Student: What is the target, and where does the binder sit?

Tutor: It is the probable GTP-binding protein EngB from Mycoplasmatota, or possibly one domain of it. A helical minibinder of 65 residues lies across a patch of helices and loops. Nothing here is measured: every structure and every effect on binding is a model's prediction.

Student: The target sequence is: MDAHFLKSASDLKDCPQDNIPEICFMGRSNVGKSSLINAFFKKKLAKTSATPGRTQLLNYFEYKDKRFVDLPGYGFAKINKNKKDFITNLLTQFLNFRSNLVGVVLIVDSGVVTVQDQEVVKIILQTGLNFLIVANKFDKLNQSERYFSLKNIANFLKVNFDKCVFASTKTHHNLALVHKKIFELFVEDER

The starting binder is: MSEKEELLKILKKSYKVFKEMSKEVEKAYLKTPPNSPLEKYYIAVARILRIARRKLEKLIKEVSQ

The predicted pose of the binder on its target:
Amino acid sequence: MDAHFLKSASDLKDCPQDNIPEICFMGRSNVGKSSLINAFFKKKLAKTSATPGRTQLLNYFEYKDKRFVDLPGYGFAKINKNKKDFITNLLTQFLNFRSNLVGVVLIVDSGVVTVQDQEVVKIILQTGLNFLIVANKFDKLNQSERYFSLKNIANFLKVNFDKCVFASTKTHHNLALVHKKIFELFVEDER
Amino acid sequence: MSEKEELLKILKKSYKVFKEMSKEVEKAYLKTPPNSPLEKYYIAVARILRIARRKLEKLIKEVSQ
């Protein structure tokens, strides 16, 4: 089944009222989250907002009979404090309370992993959710930066190395592996 | 039914119960007033239930191998 858009939700109560398991995509603004999502779907469905913060929606998709939700990017410098607080609160509420949510794909920039990323990982760990860290923009690392490797990213985020994978949406590095690992986040059909 | 199949049936049934409880906590939270002083307890219960679901997922995968 080709990927397609389902609906947008403006907050937790607007999310689908069913029992279908979900994986969400998270990431700091400008890490290439939309590019990774579009590469994952093999279709241009996720769009970068030209005016971030004007509408911060939860965008639902279906792909190969699985459900995915694209969450608003965190840490965008060009939006005011009230909008940043709204997004942070929405993300925290979603991670804690969305009962359908079974896993998180967190996209980070391989060259610029931040304290904000570390704070998000702490919340993910506290919620008990399954997760995958995709270190995107691997193509932008020089030889020295690549030497500090995925293990340094995992150590900084305080997660098991096995939870992390490099990717580049520009060069298509590891996209097949990322595709497989994202689907592995789903619980087997249990009814 | 093999012993393994019986254990898997119990584990999967347990997982479903905790998933249903997680849904009830979500519904209850959505009915709370803004800035409820009880919010931290709703968060704690939601996390406890999800951690239990995650542990059951791992056991189901291990037993299924």
């Amino acid at each position: 089944m080709d990927a397609h858009f389902l609906k947008s939700a403006s907050d937790l109560k607007d999310c689908p009222q069913d029992n279908i398991p979900e994986i969400c995509f998270m990431g700091r603004s400008n890490v290439g989250k939309s590019s990774l999502i579009n590469a994952f779907f093999k279709k241009k469905l996720a769009k970068t907002s030209a005016t971030p913060g004007r509408t911060q929606l939860l965008n639902y998709f279906e792909y190969k009979d699985k459900r995915f939700v694209d969450l608003p990017g965190y840490g965008f410098a060009k939006i005011n404090k009230n909008k940043k607080d709204f997004i942070t609160n929405l993300l925290t509420q979603f991670l804690n309370f969305r009962s359908n949510l079974v896993g998180v794909v967190l996209i980070v920039d391989s060259g610029v992993v931040t304290v904000q990323d570390q704070e998000v990982v702490k919340i993910i760990l506290q919620t008990g959710l399954n997760f995958l860290i995709v270190a995107n923009k691997f193509d932008k690392l020089n030889q020295s930066e690549r030497y500090f490797s995925l293990k340094n990213i995992a150590n900084f985020l305080k997660v098991n190395f096995d939870k992390c994978v490099f990717a580049s949406t520009k060069t298509h590095h590891n996209l097949a592996l990322v595709h497989k690992k994202i689907f592995e986040l789903f619980v087997e059909d249990e009814r | 039914m093999s012993e393994k199949e019986e254990l898997l049936k119990i584990l999967k049934k347990s997982y479903k119960v905790f998933k249903e409880m997680s849904k009830e906590v979500e519904k209850a939270y959505l009915k709370t007033p803004p800035n409820s002083p009880l919010e931290k307890y709703y968060i704690a219960v939601a996390r406890i239930l999800r951690i239990a679901r995650r542990k059951l997922e791992k056991l189901i995968k291990e037993v299924s191998q």

Each step edits the parent, the best design so far. What does Y29F do in helix 1?

Tutor: It is predicted to be harmless, with no clear gain, so the parent stays. The ring still rests on target Q93 and F97, but without its hydroxyl it loses the hydrogen bond to Q93. That bond appears dispensable.

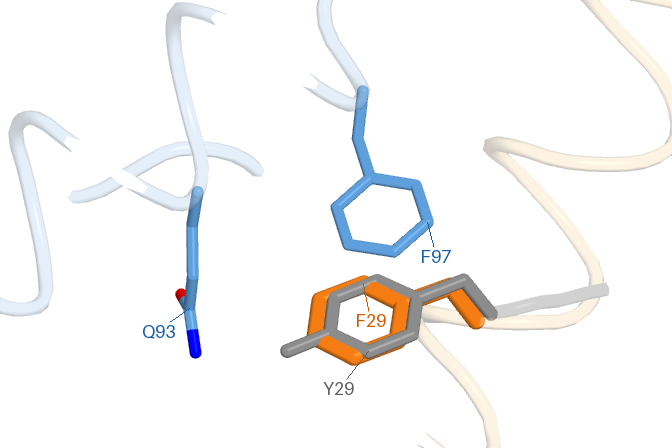
Y29F beside target Q93 and F97, with the old side chain gray, the new one orange and target residues blue. Dashes in these pictures mark polar contacts in a single prediction; the text counts only contacts that most of the models share.

Student: What about K23R/Y29F/R47D?

Tutor: That is predicted to be very harmful, and is dropped. In the parent, K23 hydrogen-bonds to target N19, and R47 in helix 2 to target N96 and Q126. The variant has no reliable docked position. Since Y29F alone is tolerated, suspicion falls on the other two, especially the charge reversal at 47.

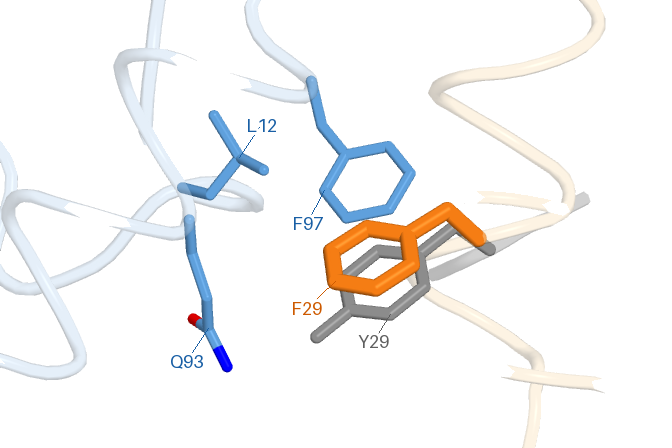
Y29F near target L12, Q93 and F97, with the variant overlaid on the parent's pose.

Student: And Y42L, in helix 2?

Tutor: It is predicted to be helpful, and joins the parent. Leucine presses against target F97 as tyrosine did, while binder Y29 now also reaches target L12. Perhaps the smaller hydrophobic side chain lets its neighbours settle better around F97.

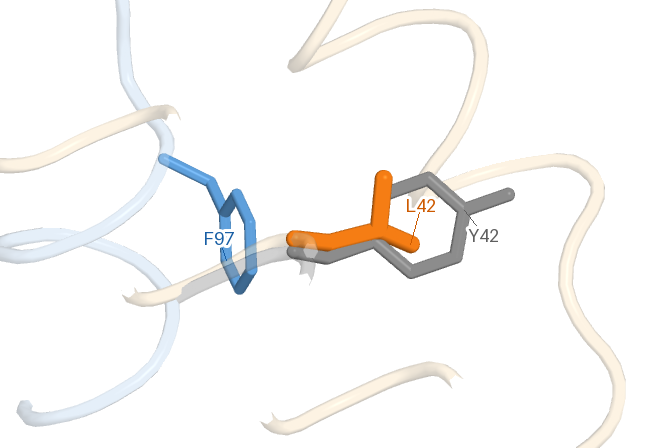
Y42L with target F97.

Student: How does L42M/R53F/R54G fare?

Tutor: It is predicted to be harmful, so it is set aside. Methionine keeps the contact with target F97. However, R53's hydrogen bond to the target's S99 backbone and R54's to target N130 vanish, and neither replacement makes lasting contact. Glycine also tends to weaken helices. Any of these changes could contribute.

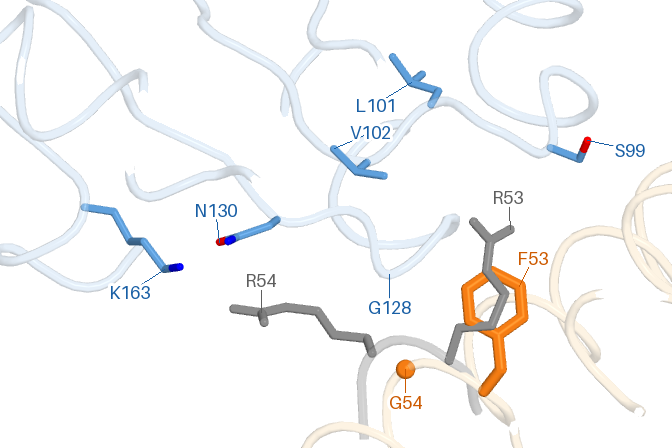
R54G and R53F near target S99, G128, N130 and K163.

Student: What happens with R50T/I51H?

Tutor: The pair is predicted to be helpful and is carried forward. Threonine gives up arginine's hydrogen bonds to the backbone of target L95, N96 and R98, but still lies against target T127, G128 and L129. Where isoleucine only grazed the target, histidine nestles against T127 and G128 and bonds to the backbone of Q126 and G128. This stretch seems to suit a compact residue beside a polar ring, though neither edit can claim the gain alone.

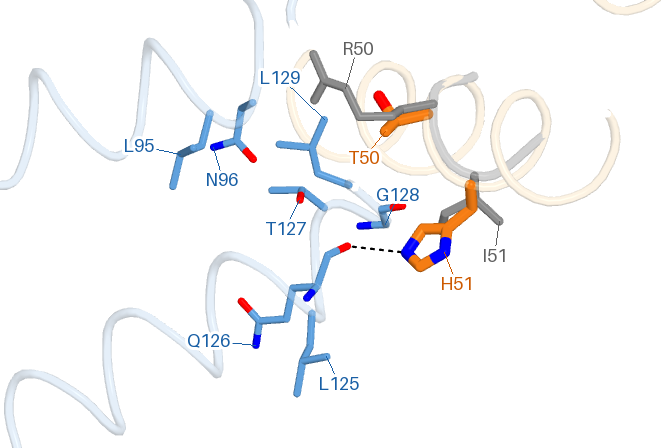
R50T and I51H beside target L95, N96 and Q126 through L129.

Student: What of K16Q/L42R/R47I?

Tutor: This set is predicted to be strongly harmful, and the parent stands. K16 only brushed target E190, and glutamine holds no contact. R42 still meets target F97, but brings charge into a hydrophobic cluster. I47 touches target Q126 yet cannot make arginine's bonds to it or to N96. Binder H51, R53 and R54 each lose a hydrogen bond too. The edits at 42 and 47 are the likelier causes.

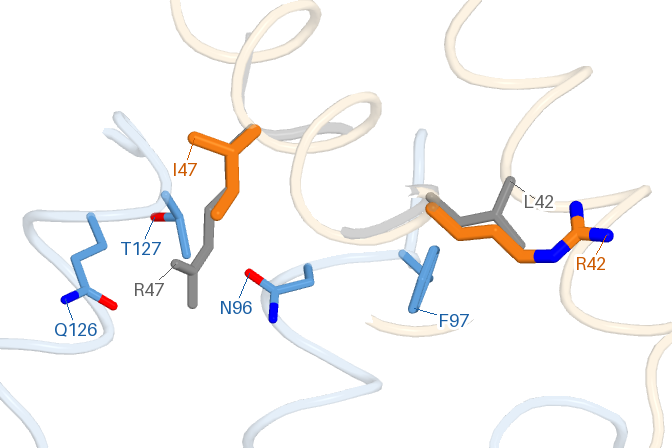
R47I and L42R with target N96, F97, Q126 and T127.

Student: And K16E/Y29N/T50R?

Tutor: It is predicted to be harmful and is not kept. E16 has no stable partner. N29 bonds to target Q93 and touches F97, but loses the ring's packing against L12 and Q93. Arginine at 50 regains backbone bonds to target L95 and R98, while binder H51 loses its bond to target G128. The new hydrogen bonds apparently fail to repay the losses.

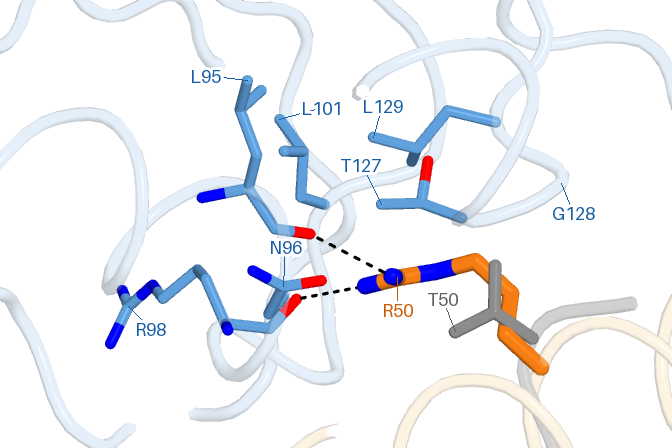
T50R among target L95, R98, T127, G128 and L129.

Student: What does L42V/A46R/E57A do?

Tutor: It is predicted to be severely harmful, so nothing carries over. V42 and R46 both still touch target F97, A57 still touches target V187, and R46 adds a bond to the target's R98 backbone. Only binder V25's contact with F97 disappears, so the contacts hardly explain so large a drop. Arginine may crowd a space that suits alanine.

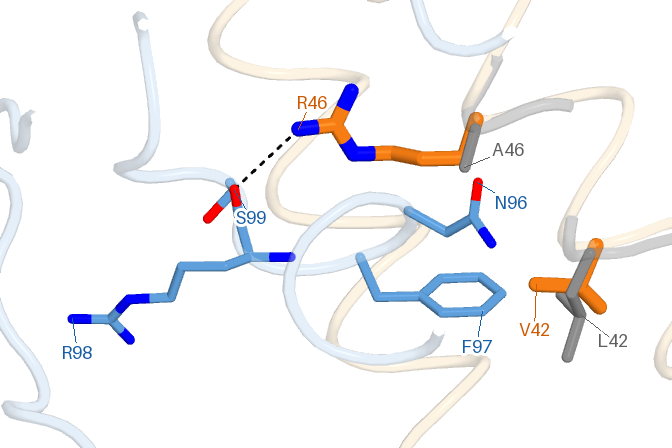
A46R and L42V beside target N96, F97, R98 and S99.

Student: How about Y29F/R54T/S64K?

Tutor: Together they are predicted to be helpful, and all three enter the parent. F29 keeps tyrosine's contacts with target L12, Q93 and F97. T54 stays against target N130, trades its hydrogen bond there for one to the G128 backbone, and removes a positive charge near target K163. S64 had no regular partner, whereas lysine forms salt bridges with target E188 and D189. Better charge matching is a plausible reason, since Y29F alone made little difference earlier.

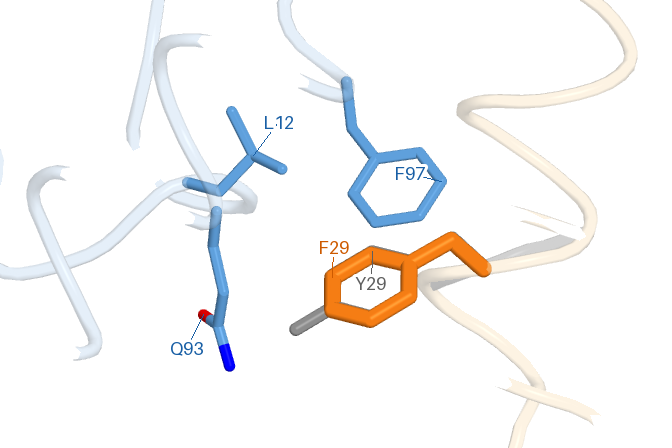
Y29F against target L12, Q93 and F97.

Student: What about L42Y/T50Q/H51F?

Tutor: That is predicted to be very harmful and is discarded. Y42 still meets target F97, but binder F29 loses target L12, mirroring the Y42L step. Q50 keeps only target L129 of threonine's three contacts. F51 lies along target Q126 to G128, but its ring cannot form histidine's backbone bonds. All three may share the blame.

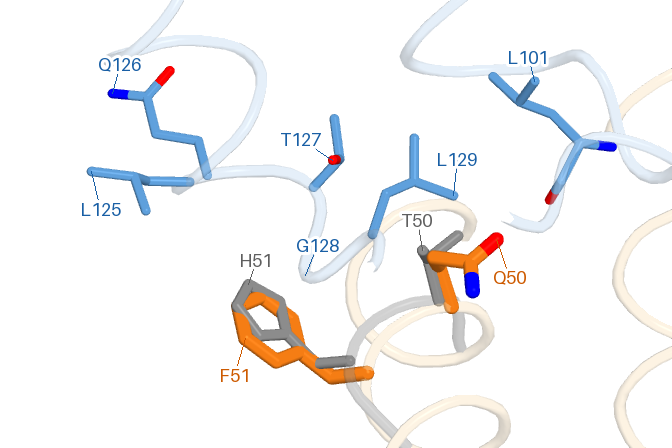
H51F and T50Q along target Q126, T127, G128 and L129.

Student: And K23V, in helix 1?

Tutor: It is predicted to be harmless, leaving the parent in place. Valine loses lysine's hydrogen bond to target N19 and only skims N19 and S99. That bond seems to add little.

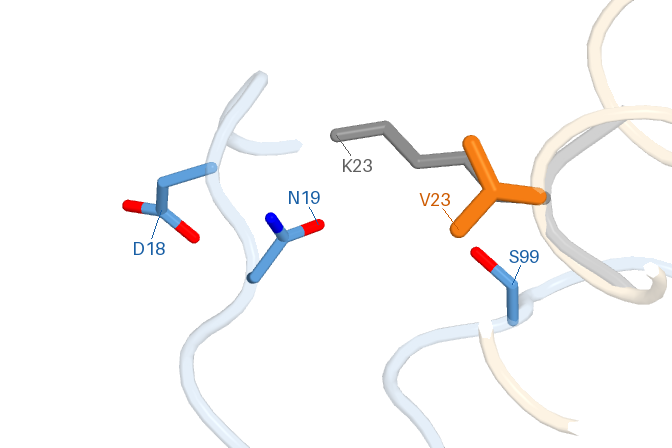
K23V near target D18, N19 and S99.

Student: What happens with K19R/E26D?

Tutor: The pair is predicted to be highly harmful and is rejected. No dependable binding pose emerges. Binder K19 had only glancing contacts, but E26 lay against target F97, formed a salt bridge with R98, and bonded to both backbone and side chain of S99. Aspartate keeps the charge but is one carbon shorter, so lost reach is a likely cause, though K19R cannot be excluded.

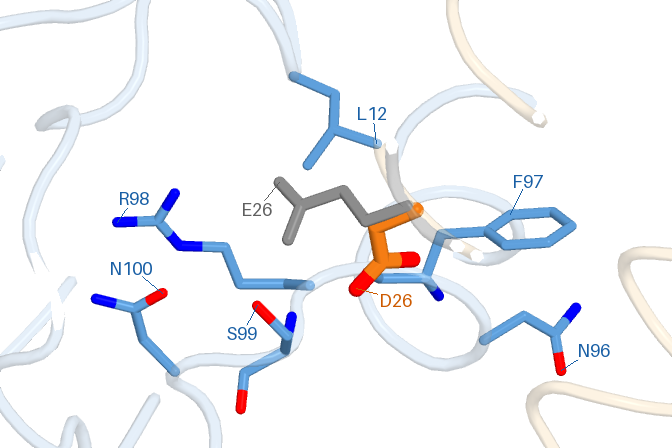
E26D near target F97, R98 and S99, with the variant overlaid on the parent's pose.

Student: What does R47E do?

Tutor: Even alone it is predicted to be very harmful, so R47 stays. Arginine bonds to target N96 and Q126 and leans on Q126 and T127; with glutamate, the binder finds no convincing placement. The sets containing aspartate or isoleucine here also fared badly, suggesting a need for a long, positive hydrogen-bond donor.

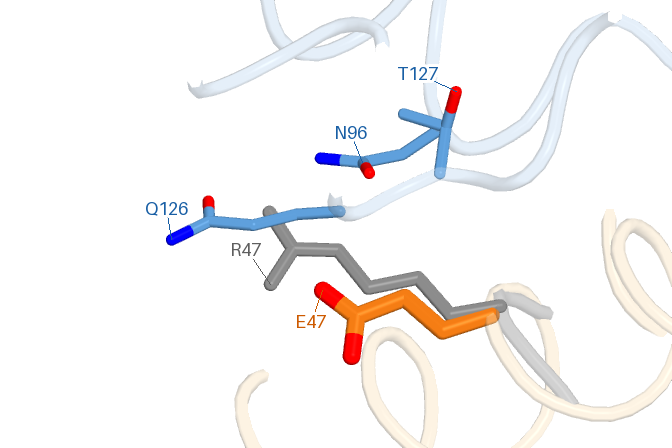
R47E near target N96, Q126 and T127, with the variant overlaid on the parent's pose.

Student: And E57Q/K61E?

Tutor: This pair is predicted to be harmless, though it does not displace the parent. Q57 still rests on target V187, and its backbone bonding shifts from V187 to L185 and F186. E61 loses lysine's bond to the target's E184 backbone. This edge appears adaptable, unless the two effects cancel.

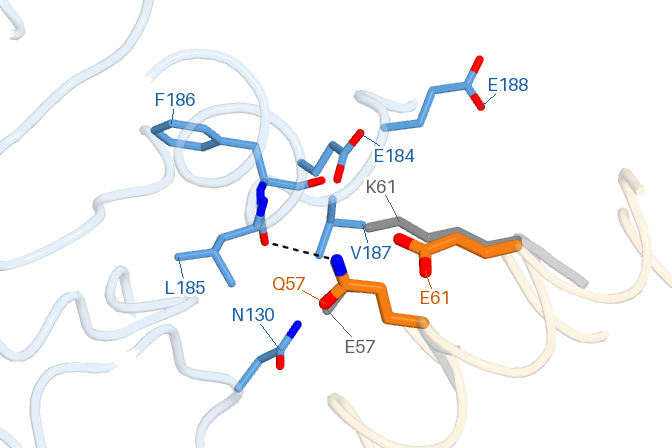
E57Q and K61E beside target E184 through V187.

Student: How does A46K fare?

Tutor: It is predicted to be harmful, and alanine remains. Lysine keeps the contact with target F97 and adds a bond to the N96 backbone, so lost contacts are not the explanation. As with A46R, a long charged side chain probably fits poorly beside F97.

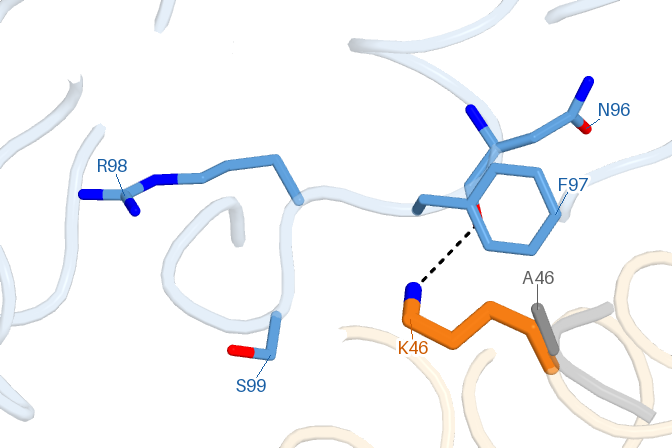
A46K beside target N96, F97, R98 and S99.

Student: Which design comes out best?

Tutor: The one carrying Y29F/Y42L/R50T/I51H/R54T/S64K. It is predicted to be far better than the start, with a confidently modelled interface.

Its sequence is: MSEKEELLKILKKSYKVFKEMSKEVEKAFLKTPPNSPLEKYLIAVARILTHARTKLEKLIKEVKQ

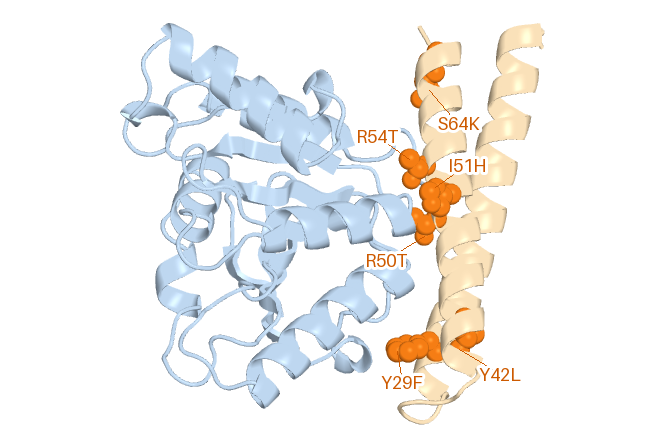
The final complex, with the target pale blue, the binder pale orange and side chains that differ from the start as orange spheres.

Student: So what does this target want from a binder?

Tutor: The predictions favor a hydrophobic pocket around target F97, built from binder V25, an aromatic ring at 29, L42, I43 and a small A46. Beside it they favor R47 reaching target N96 and Q126, and a full-length E26 engaging target R98 and S99.

From edits made in groups, they also favor compact T50 and hydrogen-bonding H51 along target Q126 to L129, uncharged T54 near target K163, and positive K64 facing target E188 and D189. Binder positions 23, 57 and 61 look more forgiving.

They argue against an acid at 47, long charged residues at 46 and tyrosine at 42, and less certainly against shortening E26 or removing H51's polarity. An added hydrogen bond does not make a design better if the side chain suits its surroundings poorly.